User: The target is 3-oxoacyl-ACP synthase from Fulvivirga.

Target sequence: METRVLKYAEINSSKAIRNGEVVVDNPSQLIAKEYFKEIYMALDLKYPKFYKMDGLCQLALLATEMLIGDGDYKGDEIAIILGNKNASLSSDKQHYAAIASKENYFPSPAVFVYTLPNIMLGEICIKHKITGENSCFMMENIDADFLHTYVSHLFEADNYKYCITGFVDFTEENYIAKLFLAGSVDSSDSEATYKFDKTFNKIIP

Starting nanobody, numbered sequentially: EVQLVESGGGLVQAGESLRLSCAASGSISGIIMMGWYRQPPGKQREGVAAILSKGAKHYAESVKGRFAISKANAKNTVYLQMNSLRPEDTAVYYCKVVRGQRFYWGQGTQVTVSS

Advisor: Every structure and outcome here comes from computer prediction, with nothing measured in an experiment.

User: The first step is L52Y/H58Y/F103Q on the binder. In CDR2, L52 touches target Y150 and H153, and H58 touches target T149. In CDR3, F103 meets target F137, M139, D143 and F146. What happens?

Advisor: This is expected to hurt badly, and the model cannot place the binder reliably. Polar glutamine may suit that greasy patch poorly, though no swap is isolated. The start remains the running best.

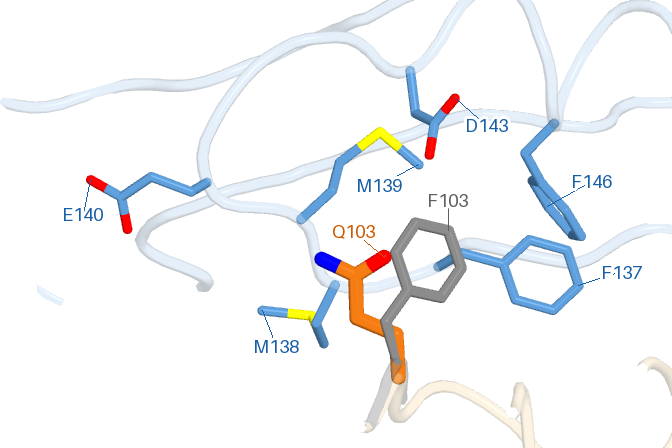
F103Q overlaid on the earlier pose near target F137, M139 and F146, with the old side chain gray, the new orange and target residues blue. In every panel, a dashed line is a polar contact in that particular model; the text goes by what most predictions agree on, which may be fewer bonds.

User: And A56D/V98P/R102G? A56 grazes target H153, V98 rests against target F137 and F146, and R102 brushes target M138.

Advisor: Binding becomes far less likely, by the model, and no dependable pose emerges. Proline and glycine could distort CDR3, but the added charge at 56 may also matter.

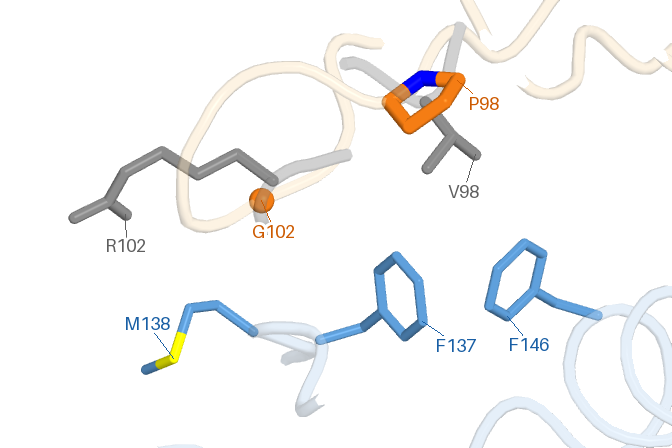
R102G and V98P overlaid on the earlier pose beside target F137, M138 and F146.

User: What about V98A/F103L? Both old residues touch target F137 and F146.

Advisor: The pair is expected to hurt greatly, leaving the pose uncertain. Shrinking both side chains may remove too much hydrophobic contact for this particular design.

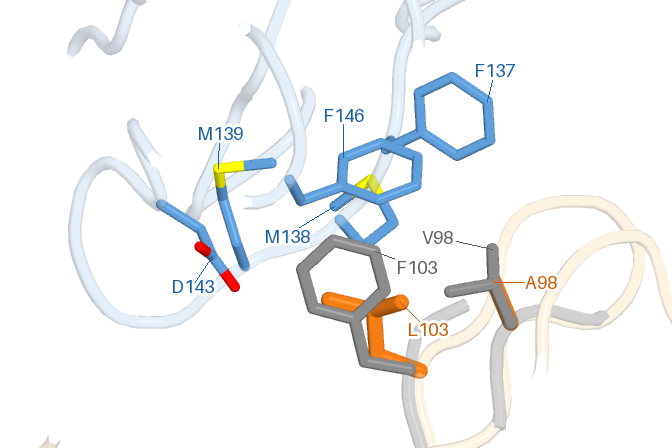
F103L and V98A overlaid on the earlier pose near target F137, M139 and F146.

User: How does L52F/H58M/R102V fare? L52 and H58 face the target helix at T149, Y150 and H153, while R102 skims target M138.

Advisor: It is more likely to bind, by the model, and becomes the running best. F52 keeps leucine's partners, M58 extends to target S152, H153 and E156, and V102 still only skims. Binder G47 gains a backbone hydrogen bond to target K198, while binder Y37 loses target D143 and D145, and F103 loses D143. Broader coverage of the helix plausibly explains the gain.

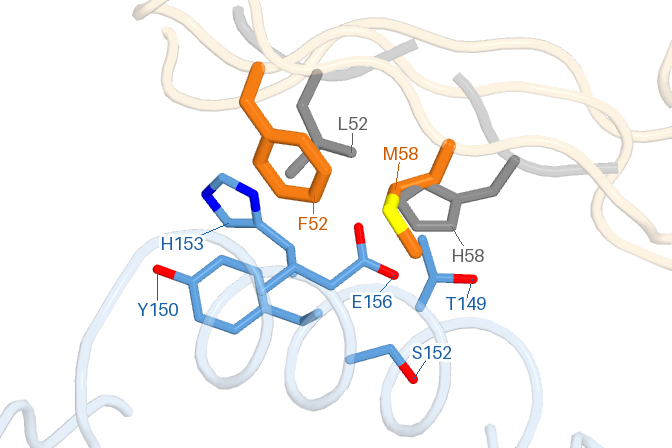
H58M and L52F beside target T149, Y150, S152, H153 and E156.

User: What of M33L/F103V? M33, in CDR1, touches target F146, and F103 touches target F137, M139 and F146.

Advisor: The model expects severe harm and finds no trustworthy pose. Shorter, branched side chains may fail to enclose target F146.

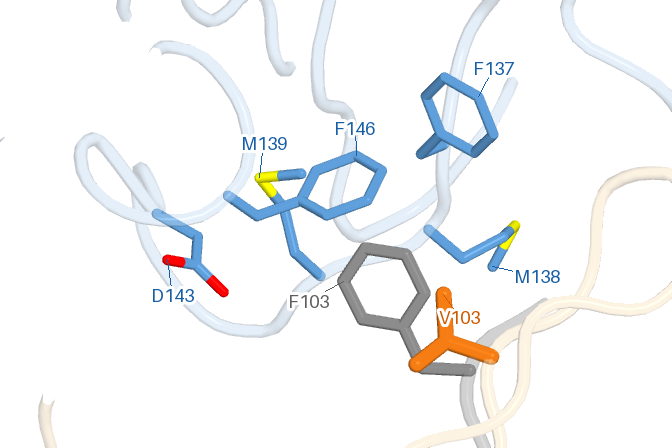
F103V overlaid on the earlier pose near target F137, M139 and F146.

User: And M58Y/V98A? M58 lies along target T149, S152, H153 and E156, and V98 against target F137 and F146.

Advisor: These swaps are expected to help, and both join the running best. Y58 contacts target T149 and hydrogen-bonds to H153 and E156, while A98 retains only target F146. Binder Y37 regains target D143 and D145 and bonds to the F146 backbone. Tyrosine's ring and hydroxyl probably suit this polar stretch of helix, although V98A may contribute.

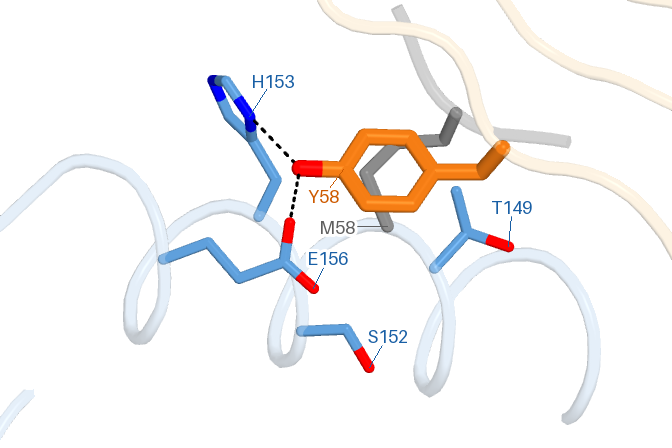
M58Y beside target T149, S152, H153 and E156.

User: What does S29F do? This CDR1 serine has no lasting contact with the target.

Advisor: It is expected to make little difference and is not kept. F29 finds no partner either, probably lying outside the interface. Binder Y37 loses its bond to the target F146 backbone without evident cost.

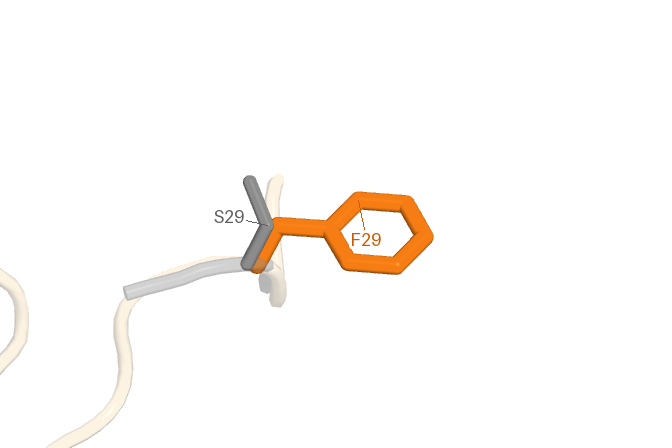
S29F, with no target residue near enough to draw.

User: How about Y58N/K96F/F103W? Y58 bonds to target H153 and E156, K96 in CDR3 forms a salt bridge with target D143, and F103 occupies the greasy patch.

Advisor: This variant is much less likely to bind, by the model, and has no reliable placement. Phenylalanine cannot form the salt bridge, asparagine has less reach, and tryptophan may crowd the patch. Any of these could be responsible.

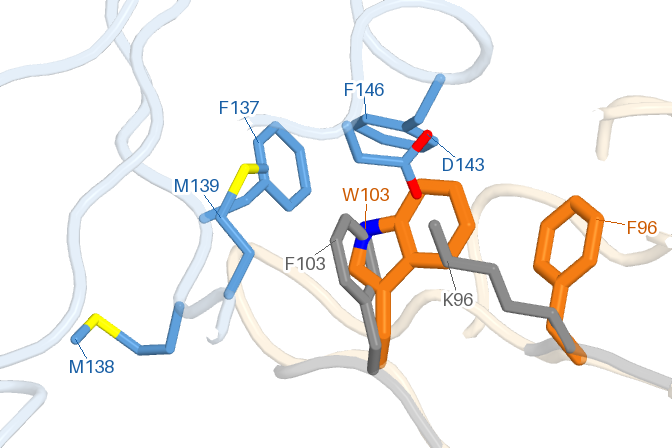
F103W and K96F overlaid on the earlier pose near target F137, D143 and F146.

User: And V102Y? In the running best, V102 holds no consistent target contact.

Advisor: The swap is expected to help and is carried forward. Y102 settles against target M138. The larger ring probably reaches hydrophobic surface that valine leaves uncovered.

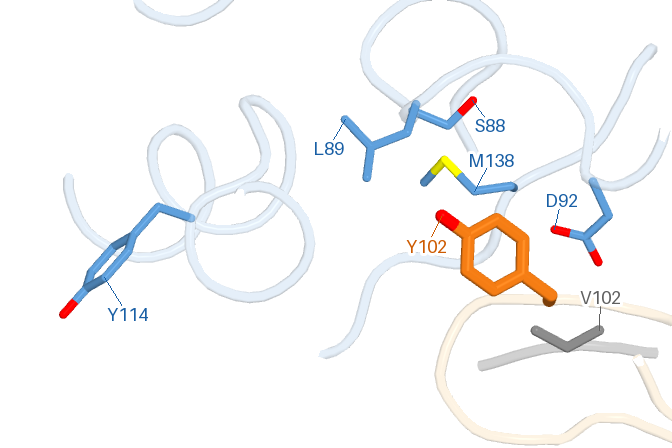
V102Y near target S88, L89, Y114 and M138.

User: What about F103L alone, where the ring touches target F137, M139 and F146?

Advisor: Predicted binding stays about level, so the running best stands. L103 loses target F137 but keeps M139 and F146, apparently enough here. Both swaps from the third step are thus tolerated on later designs, suggesting that their cost depends on the surrounding residues.

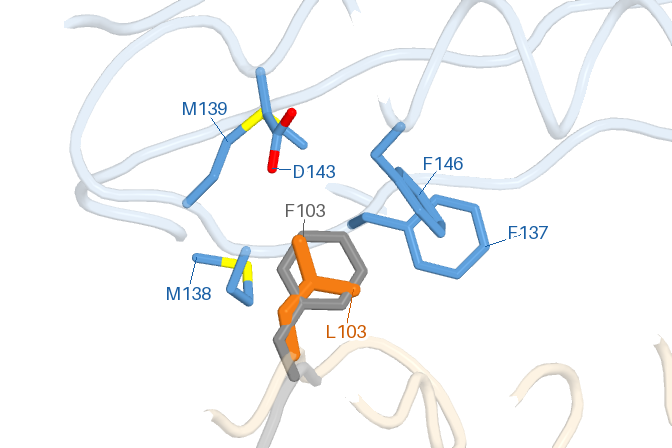
F103L beside target F137, M139 and F146.

User: And S29F/F103L together? S29 has no stable partner, while F103 sits in the same target patch.

Advisor: The model expects no real change, and neither is kept. F29 stays unengaged and L103 holds target M139 and F146, so the swaps seem to act independently.

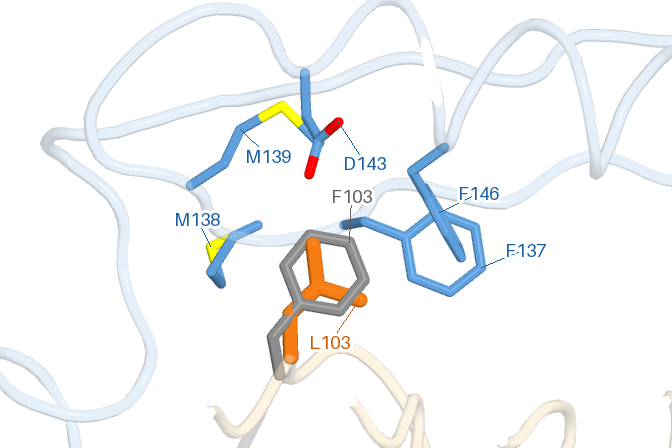
F103L near target F137, M139, D143 and F146.

User: What happens with F52Y/Y104F? F52 leans on target T149, Y150 and H153, and Y104 in CDR3 makes no regular target contact.

Advisor: The design is far less likely to bind, by the model. Yet Y52 keeps those neighbours and adds hydrogen bonds to target T149 and the Y150 backbone, binder Y58 bonds to the target H153 backbone, and F104 stays unengaged. The contacts do not explain the drop. The first step also has Y52 and fares badly, but neither isolates it.

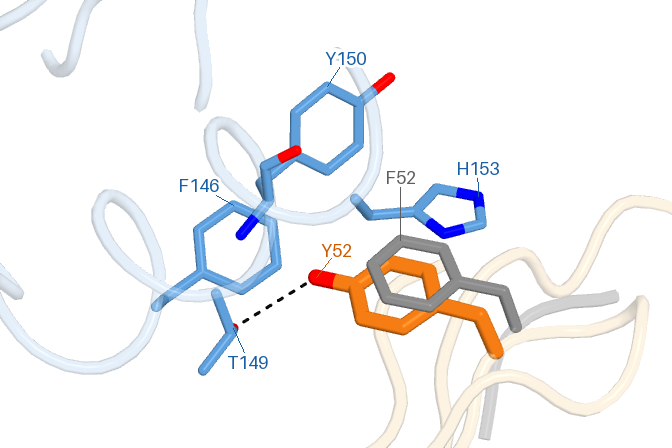
F52Y beside target F146, T149, Y150 and H153.

User: And Q101L/F103M? Q101 in CDR3 hydrogen-bonds to target N118 and the C136 backbone, and pairs backbone to backbone with target M138. F103 touches target F137, M139 and F146.

Advisor: A large loss in binding is predicted. L101 keeps only the backbone pairing, and M103 touches target F137 and F146 but loses M139. Leucine cannot replace glutamine's side-chain hydrogen bonds, a likely cause, though methionine may share the blame.

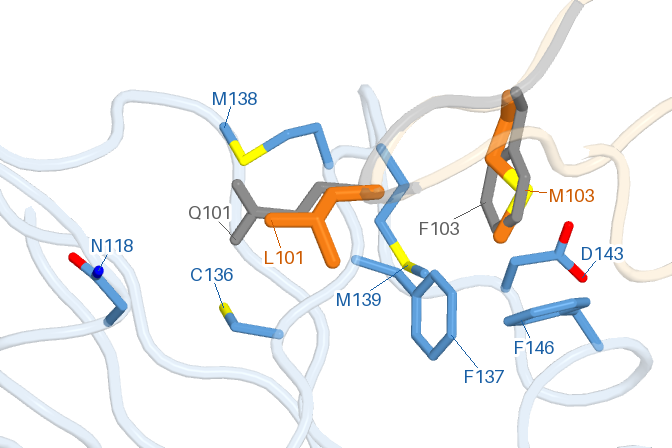
Q101L and F103M near target N118, C136, F137, M138 and F146.

User: How does Y58F/F103L do? Y58 bonds to target H153 and E156, and F103 fills the hydrophobic patch.

Advisor: It is expected to hurt. F58 still lies along the target helix but forms no hydrogen bonds, and L103 touches target F137 and F146. Since F103L alone is neutral, the missing hydroxyl at 58 is the probable cause.

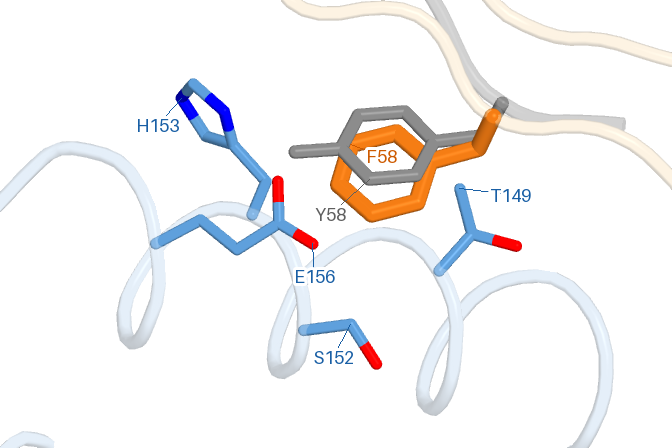
Y58F beside target T149, S152, H153 and E156.

User: What about I28T/S29F? Neither CDR1 residue steadily engages the target.

Advisor: The binder is about as likely to bind as before, by the model, so the running best holds. Neither new residue finds a partner, which probably explains the indifference, although binder I32 loses target Y150.

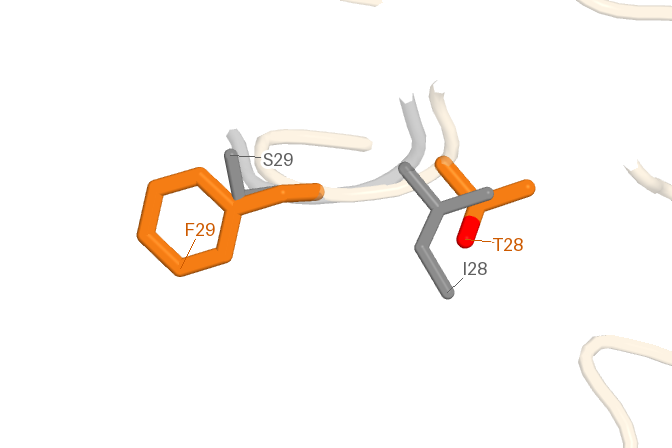
I28T and S29F, with no target residue within drawing range.

User: And I32F/Y58K/F103W? I32 in CDR1 touches target F137 and Y150, Y58 bonds to target H153 and E156, and F103 meets target F137, M139 and F146.

Advisor: This is expected to hurt heavily, with no settled pose. Larger rings at 32 and 103 may compete for room around target F137, and lysine gives up tyrosine's ring and hydroxyl. Their effects cannot be separated.

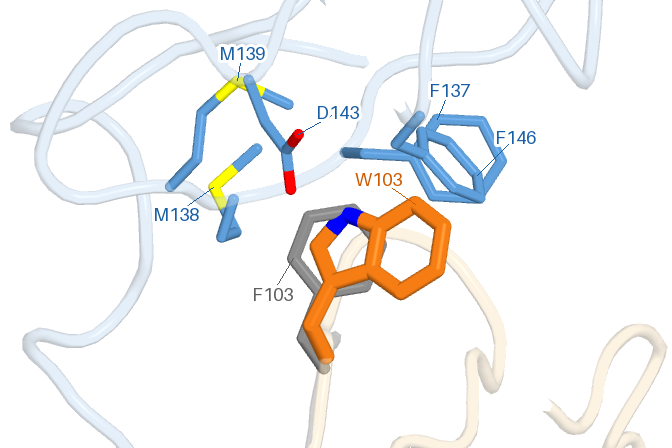
F103W overlaid on the earlier pose near target F137, M139 and F146.

User: What of I28T/K57T/F103L? I28 and the CDR2 residue K57 lack steady partners, while F103 touches target F137, M139 and F146.

Advisor: The expected effect is neutral, and nothing is kept. Both threonines stay unengaged, L103 holds target M139 and F146, and binder K96 gains contact with F146. Leucine again seems sufficient here.

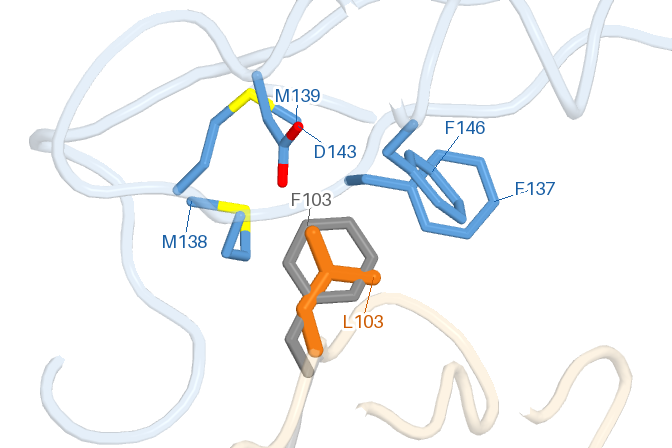
F103L near target F137, M138, M139 and F146.

User: Which design comes out best overall?

Advisor: The one reached with V102Y, which differs from the start by L52F/H58Y/V98A/R102Y. It is far more likely to bind than the start, by the model, though its predicted interface is only moderately confident.

Its sequence: EVQLVESGGGLVQAGESLRLSCAASGSISGIIMMGWYRQPPGKQREGVAAIFSKGAKYYAESVKGRFAISKANAKNTVYLQMNSLRPEDTAVYYCKVARGQYFYWGQGTQVTVSS

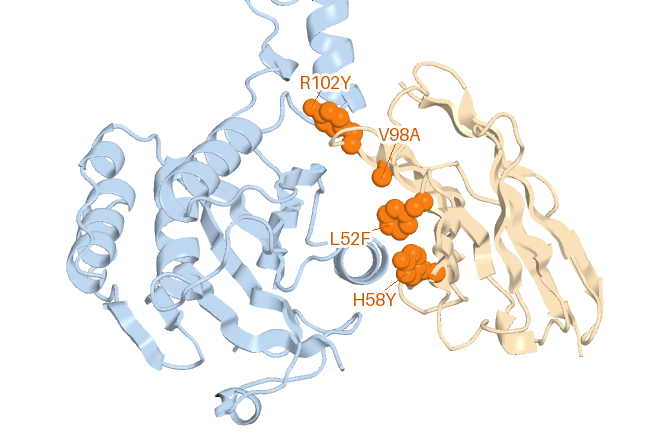
The whole final complex, with the target pale blue, the binder pale orange and side chains differing from the start as orange spheres.

User: What does this target want from a binder?

Advisor: The predictions favor hydrophobic cover for target F137, M139, F146 and Y150, supplied by binder I32, M33, F52, A98 and F103. Leucine can replace F103 in the best design, but adds nothing.

Around that core, they favor tyrosine at binder 58, whose hydroxyl reaches target H153 and E156, and tyrosine at 102 against target M138. Binder Q101 supplies hydrogen bonds to target N118 and C136, K96 pairs its positive charge with target D143, and framework Y37 and G47 meet target D145. Binder positions 28, 29 and 57 appear to matter little.

The predictions argue against removing the hydroxyl at 58. They also warn against tyrosine at 52, proline at 98, replacing K96 or Q101 with hydrophobic residues, and glutamine, valine, methionine or tryptophan at 103, though each of these appears only alongside other swaps.